Antibody Fv variants against an EthD domain-containing protein

The Fv covers a surface of helix, loop and strand on an EthD domain-containing protein from an Acidobacteriota bacterium. All structures and effects described here come from computation, with no experimental measurement.

Target: MCYNHEKNNGGNIMYVIRNVFKCKPGKAKAAIDKFKAAHALMSDMNLGERILVDEVASFWTVVVEVTVDDLAAFGQAMQDRGSREDVQSAMSGYMDLVDSGYREVFRVA

Starting Fv: VH: QVQLQESGAEVMKPGASVKISCKATGYNLKNYGMEWMKQRPGGGLEYIGEIIPQYDLTYYNEKFKGKATFTADTSSNTAYMQLSSLTSEDSAVYYCARLYNSVYYWGQGTTLTVSS VL: DIELTQSPATLSVTPGDSVSLSCRASQSVKKYLHWYQQKSHEPPRLLIKYASTSESGIPSRFSGSGSGTDFTLSINSVETEDFGMYFCGQRYKRASTFGGGTKLEIK

Co-folded model of the target and the binder:
Amino acid sequence: MCYNHEKNNGGNIMYVIRNVFKCKPGKAKAAIDKFKAAHALMSDMNLGERILVDEVASFWTVVVEVTVDDLAAFGQAMQDRGSREDVQSAMSGYMDLVDSGYREVFRVA
Amino acid sequence: QVQLQESGAEVMKPGASVKISCKATGYNLKNYGMEWMKQRPGGGLEYIGEIIPQYDLTYYNEKFKGKATFTADTSSNTAYMQLSSLTSEDSAVYYCARLYNSVYYWGQGTTLTVSS
Amino acid sequence: DIELTQSPATLSVTPGDSVSLSCRASQSVKKYLHWYQQKSHEPPRLLIKYASTSESGIPSRFSGSGSGTDFTLSINSVETEDFGMYFCGQRYKRASTFGGGTKLEIK
């Protein structure tokens, strides 16, 4: 059955941002611990992010997912967060745990 | 519409405990944290700490460790702060607050008076 | 903890005057310094975020400047509704901290 879909006008659009990390064998837990530590810092970092792991997917996959209504504001917040000394310390060494990754952005229908 | 509604004013005796609630509407508390702040009459704001339900994490300003305890009930979308061993120094207005999608939302404040 | 020192503690002015409020941090908070206005019996109202970015709906007479440790809130041509308390707050490092406030009052 087909629905009639209303066009999004931009004022109520929500986006789901998925940062997918393909971790090295056995290193997903360590990566998750670093992501959690970084996400627990300061109120401006509390973006409603959640961490997912592979249930039925490539082994050792970690996804950091957030839903936002303003992609530009989110991008600015991520730049600001990444420049903080305490976030950098919490994330120290994470690249040694990850082989590759990619970002996906979806619009909520 | 995002709104934070705090519980009503409290008058307590020294030594008692009190639990202040903050009900969130317009967003899912589980996915966002909640901050708590104290303001004594004529004074500035003090950050007490925050609860981040998604990660089961709490952070307490060192000044309030042992004084404040945060919990959240995601089924009722309500955050709580318990203050223990009350003294006259705990008399203040208490705010819950949350940054949500680049907008900062505040509860209306809960006045706590501790007197004998 | 990062201590924020606001000065002056009280600023008595006549409507139409222009004023500057100071906030000094004990260590760098980069641009993660926000300014709040608070009227009696109300929660704080965000005026300026990230040192210099005005919040939506804030009159243009309010502006912020500075970075690092020294920050200024400027009010060009104070209006009667501007009297009240002004706080700076940092959200660079935990614990978040606030200044002691500057009271803006009528002369």

Numbering is sequential along each chain. Antibody residues carry VH or VL, and all others belong to the target. At the outset, VH CDR-H2 lies against His39 and the stretch from Gly48 to Ile51, CDR-H3 touches Asp44 and Asp69, and VL reaches Leu41, Asp80 and Arg84. Each variant is compared with the parent sequence, the best one found up to that point.

1. VH Q54K, in CDR-H2, gives a much higher predicted affinity. The glutamine rested against Gly48, Glu49 and Arg50, whereas the lysine forms a salt bridge with Glu49 and hydrogen-bonds to its backbone. Charge pairing is a plausible cause, though the Fv also binds in a different pose. The change enters the parent sequence.

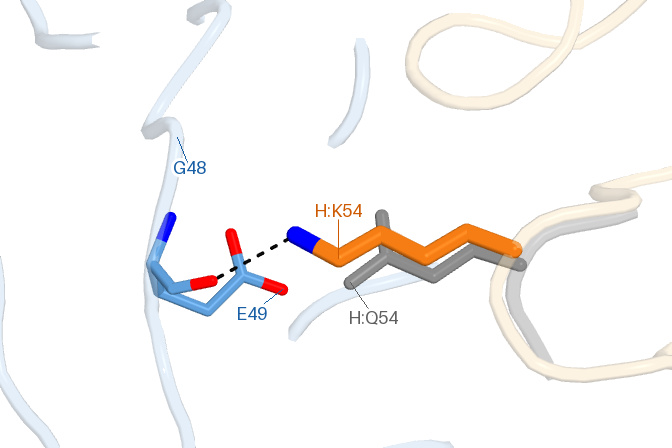
VH Q54K near Gly48 and Glu49, with the old binder overlaid on the new pose, the old side chain gray, the new one orange and target residues blue. The close-ups each come from a single predicted structure, whose polar contacts are dashed; the description keeps to bonds found in a majority of the models.

2. With VH N31Q, I52F and P53L, predicted affinity is higher. VH Gln31 lies against Asn46, where the asparagine only grazed Ser43. VH Phe52 covers Ala40 as the isoleucine did, and position 53 makes no lasting contact either way. CDR-H3 also rearranges around Asp44 and Arg81. Credit cannot be divided, and all three changes are carried forward.

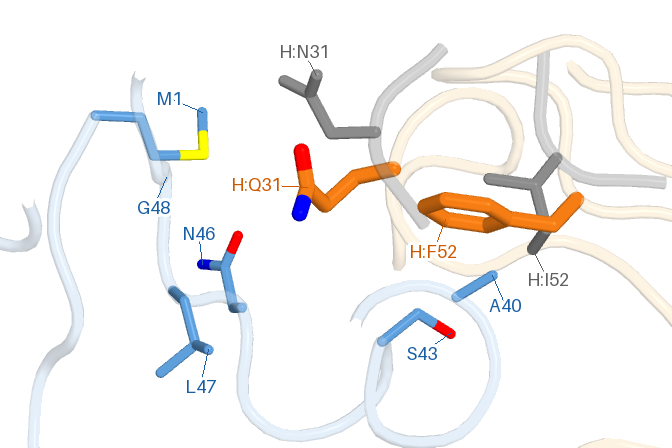
VH I52F and N31Q with Ala40, Ser43 and Asn46.

3. Pairing VH Y100R with VL Y32L makes predicted affinity much lower. In CDR-H3, VH Tyr100 packed against Asp44, which the arginine hardly reaches despite its opposite charge. In CDR-L1, the leucine touches Asp80 and Arg84 but lacks the tyrosine's hydrogen bond to the Asp80 backbone. The pose shifts, and either change could be responsible.

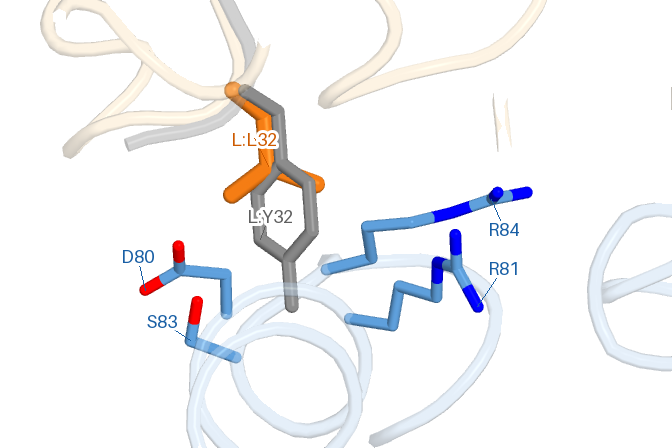
VL Y32L near Asp80, Ser83 and Arg84, with the old binder overlaid on the new pose.

4. For VH Y100S with VL Y92L, predicted affinity is far lower. In the parent sequence, VH Tyr100 meets Asp44, while VL Tyr92 in CDR-L3 lies on Arg84 and Glu85 and makes main-chain hydrogen bonds with Glu85 and Asp86. The variant cannot be placed reliably, so its contacts are unknown.

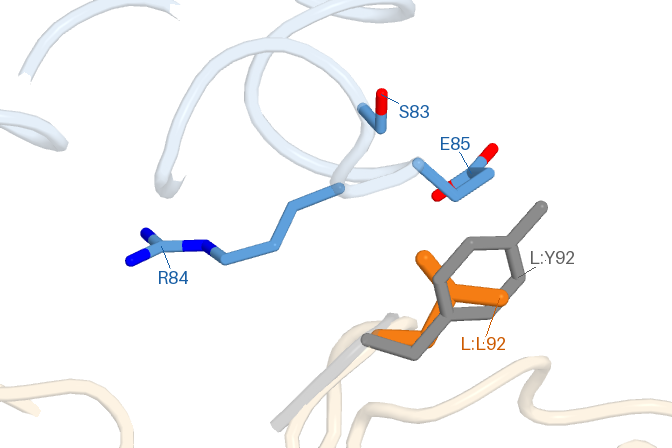
VL Y92L near Ser83, Arg84 and Glu85, with the variant overlaid on the earlier pose.

5. VH Y32L plus VL Y92R also yields a much lower predicted affinity. VH Tyr32, in CDR-H1, had spanned Ser43, Asp44 and Asn46, hydrogen-bonding to Asn46 and, through its backbone, to Ser43. Losing this tyrosine along with VL Tyr92 may weaken both chains' hold, but no dependable pose emerges to show how.

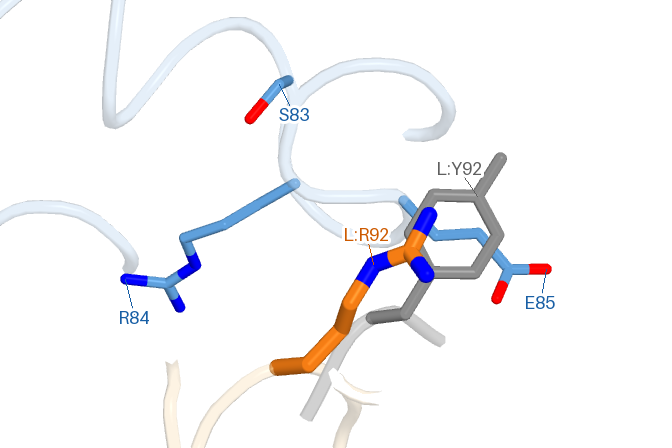
VL Y92R with Ser83, Arg84 and Glu85.

6. The CDR-H2 changes VH Y55E and L57F leave predicted affinity far lower. VH Tyr55 packed against Lys36, Glu49 and Ile51 and hydrogen-bonded to Glu49. The glutamate instead contacts His39 and Ala40, perhaps repelled by Glu49, while position 57 trades Ala37 for Ala40. Their separate effects are unresolved.

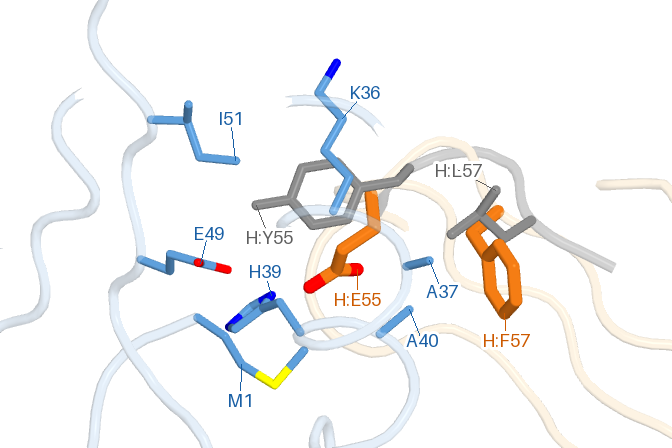
VH Y55E and L57F with Lys36, Ala37, His39, Ala40, Glu49 and Ile51.

7. On its own, VL Y92L gives a much lower predicted affinity. The leucine touches Asp80 and bonds through its backbone to Arg84, but the main-chain pairing with Glu85 and Asp86 is gone. The pose shifts, and VH Tyr32 loses Ser43 and Asp44. This change could therefore account for variant 4 by itself.

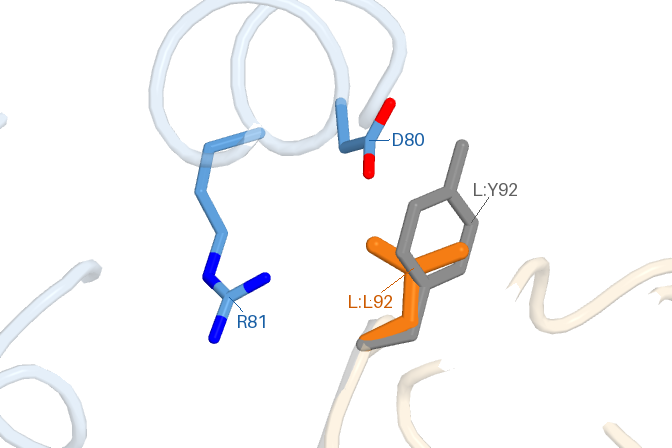
VL Y92L near Asp80 and Arg81, with the old binder overlaid on the new pose.

8. Combining VH Y32K, VH L57F and VL Y92W, predicted affinity is again far lower. VH Lys32 retains only Asn46, and VH Phe57 finds no stable partner. VL Trp92 settles on Asp80, Arg81 and Arg84 in a shifted pose, without pairing to Glu85 and Asp86. A larger ring does not reproduce the tyrosine's contacts in this combination.

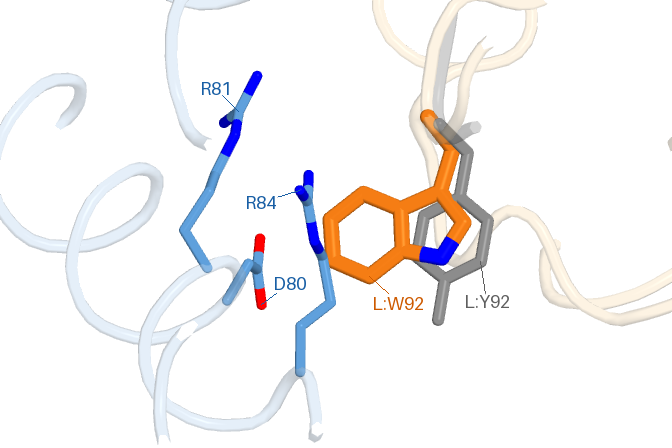
VL Y92W near Asp80, Arg81 and Arg84, with the old binder overlaid on the new pose.

9. VH F52V, VH L57Y and VL Y32A together give a lower predicted affinity. VH Val52 keeps Ala40 and adds Ser43, and VH Tyr57 moves from Ala37 to Ala40. VL Ala32 merely brushes Arg84, giving up Asp80 and Ser83. That lost coverage is a likely contributor, although the whole pose shifts too.

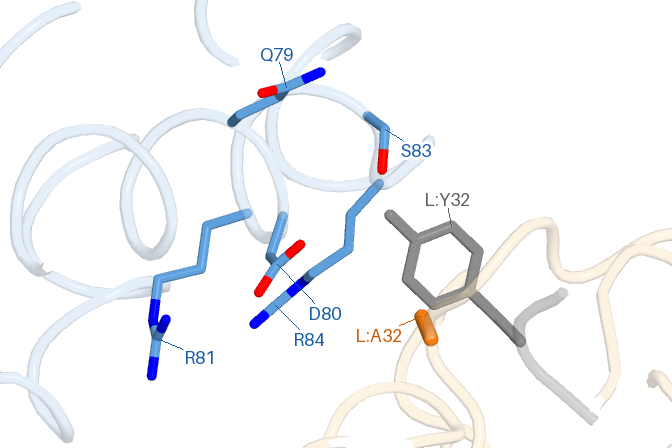
VL Y32A with Asp80, Ser83 and Arg84.

10. With VH L57W alone, predicted affinity is lower. The leucine sat against Ala37, but the tryptophan makes no persistent contact, and the Fv shifts so that VH Tyr32 leaves Ser43 and Asp44. Every aromatic tried here loses Ala37, suggesting that large rings fit poorly beside this helix.

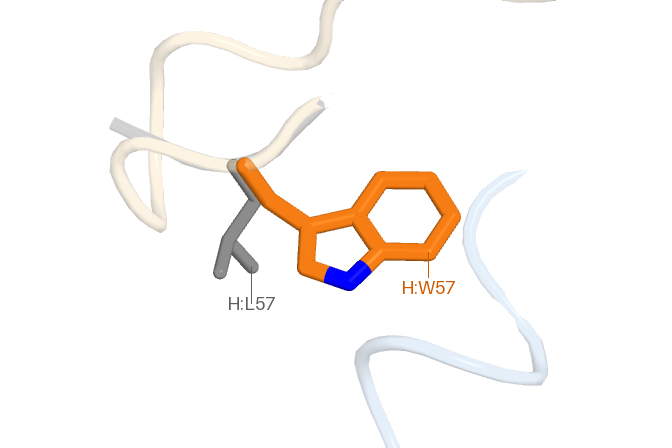
VH L57W, with the old binder overlaid on the new pose and no target residue near enough to draw.

11. VL Y32L by itself leaves predicted affinity much lower. The Fv adopts a different pose, with the leucine against Ala77, Asp80 and Arg81. Both the Asp80 backbone hydrogen bond and the packing on Ser83 and Arg84 disappear, so a purely aliphatic side chain seems ill suited to this polar patch. This change may be enough to explain variant 3.

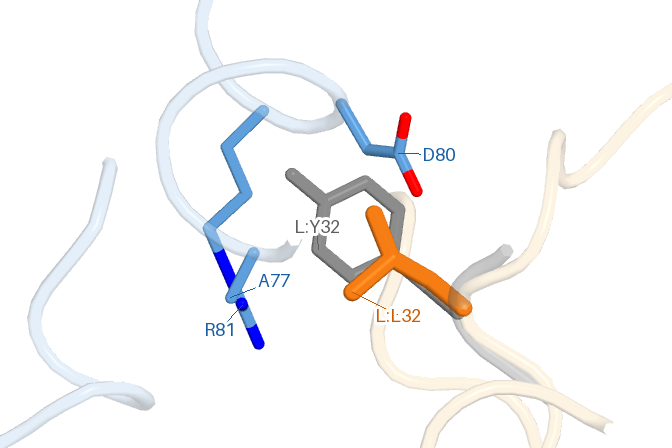
VL Y32L near Ala77, Asp80 and Arg81, with the old binder overlaid on the new pose.

12. After VH F52D, predicted affinity is far lower. The phenylalanine covered Ala40, whereas the aspartate holds no contact, and the shifted pose again pulls VH Tyr32 off Ser43 and Asp44. Isoleucine and valine both reached Ala40, so its methyl group appears to need a nonpolar partner.

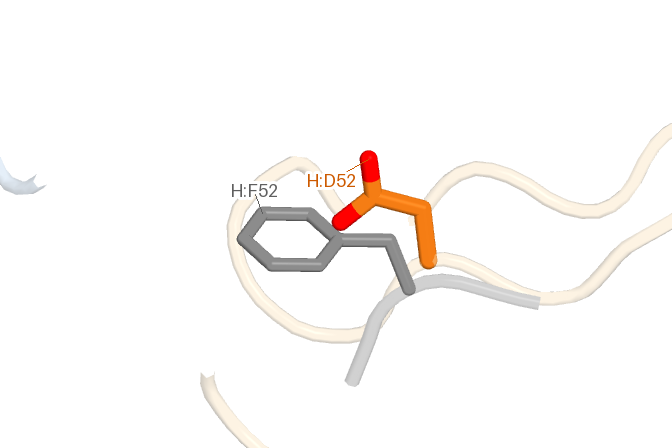
VH F52D, with the old binder overlaid on the new pose and no target residue within drawing range.

13. VH G33T with VH S102D gives a higher predicted affinity. Where the CDR-H1 glycine had no regular contact, the threonine hydrogen-bonds to Ser43 and the Ala40 backbone. In CDR-H3, VH Asp102 exchanges the serine's hydrogen bond to Arg84 for a salt bridge with Arg81 and a bond from its backbone to Asp44. These gains apparently outweigh having the like charge of Asp44 nearby. Neither change is tested alone, and both join the parent sequence.

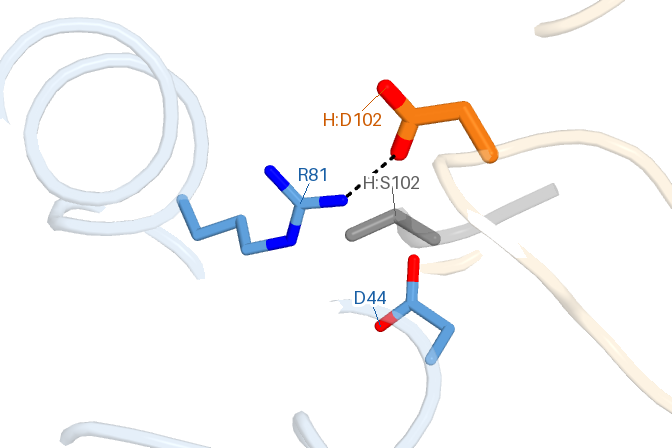
VH S102D near Asp44 and Arg81, with the old binder overlaid on the new pose.

14. For VH N101S, VL Y32D and VL R94K, predicted affinity is lower. VH Ser101 preserves the backbone bonds to Asp44, while VL Lys94 scarcely touches Leu41, where the arginine packed. VL Asp32 contacts only Arg84, losing the tyrosine's hydrogen bonds to the backbone of Asp80, Ser83 and Arg84. The VL changes look the likelier cause.

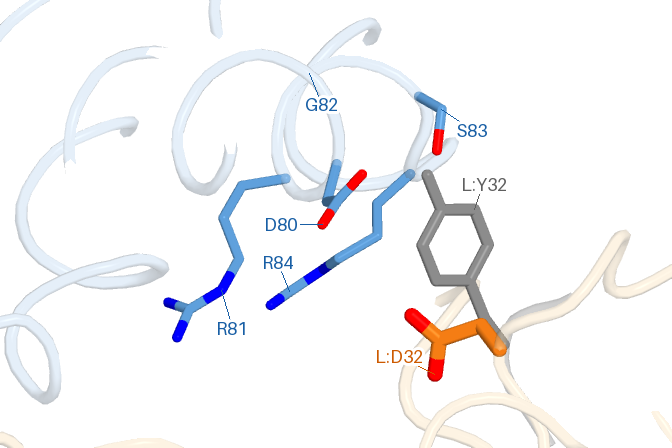
VL Y32D with Asp80, Arg81, Ser83 and Arg84.

15. VH D102Q with VL Y92H and K93N makes predicted affinity much lower. VL His92 keeps the main-chain pairing with Glu85 and Asp86, and VL Asn93 still touches Glu85. VH Gln102 hydrogen-bonds to Asp44 but forfeits the Arg81 salt bridge. That loss may matter, though the contacts do not fully explain so large a drop.

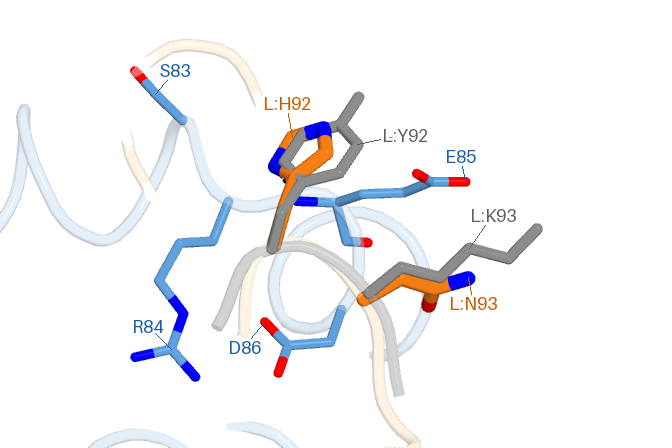
VL Y92H and K93N with Arg84, Glu85 and Asp86.

16. VH Y100D leaves predicted affinity essentially unchanged. The tyrosine, which in this parent sequence rests on Asn46, gives way to an aspartate that just skims Asp44. The ring therefore seems to contribute little, consistent with the VL changes driving variants 3 and 4. The parent sequence stays as it is.

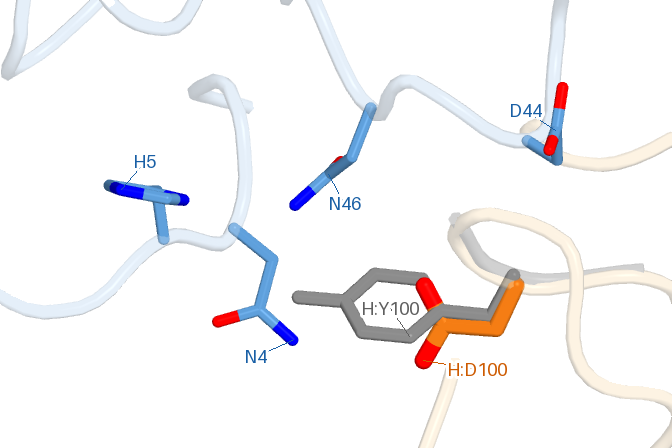
VH Y100D with Asp44 and Asn46.

17. With VL Y32H, predicted affinity is about the same. The histidine hydrogen-bonds to Ser83 and packs against Arg84, though it lacks the tyrosine's reach to Asp80 and Arg81. A ring able to hydrogen-bond may be sufficient here, which would explain why leucine falls short. The change is not kept.

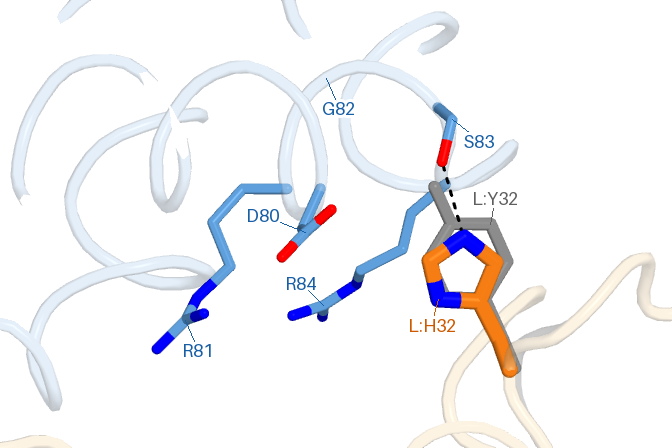
VL Y32H with Asp80, Arg81, Ser83 and Arg84.

The best design is variant 13, which carries VH N31Q, G33T, I52F, P53L, Q54K and S102D with VL unaltered. Its predicted affinity is much higher than that of the starting Fv, and its interface is modelled with confidence.

Final Fv: VH: QVQLQESGAEVMKPGASVKISCKATGYNLKQYTMEWMKQRPGGGLEYIGEIFLKYDLTYYNEKFKGKATFTADTSSNTAYMQLSSLTSEDSAVYYCARLYNDVYYWGQGTTLTVSS VL: DIELTQSPATLSVTPGDSVSLSCRASQSVKKYLHWYQQKSHEPPRLLIKYASTSESGIPSRFSGSGSGTDFTLSINSVETEDFGMYFCGQRYKRASTFGGGTKLEIK

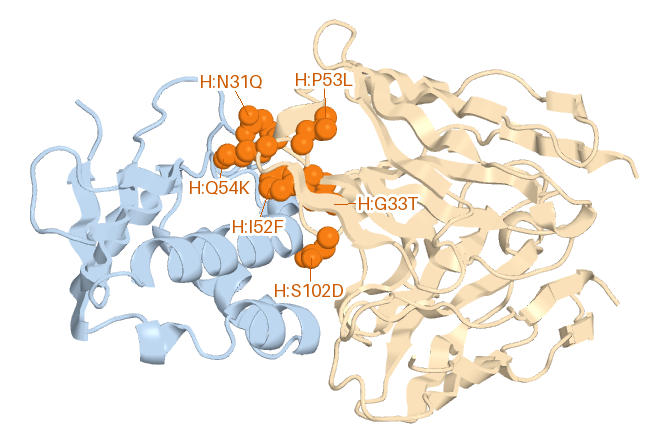
The whole final complex, with the target pale blue, the binder pale orange and side chains that differ from the start shown as orange spheres.

On the VH side, the predictions favor lysine at 54 facing Glu49, a nonpolar residue at 52 over Ala40, and leucine at 57 beside the helix bearing Lys36. Tyrosines at VH 32 and 55 contact the Ser43 to Asn46 stretch and the Glu49 to Ile51 stretch, although their replacements appear only in combinations. Threonine at VH 33 and aspartate at 102 are favored as a pair, engaging Ser43 and Arg81, while VH 100 tolerates losing its ring.

On the VL side, the predictions favor a polar ring, tyrosine or histidine, at 32 against Ser83 and Arg84, and tyrosine at 92, whose backbone pairs with Glu85 and Asp86. They argue against leucine at either of these positions, an acid at VH 52 and a bulky aromatic at VH 57.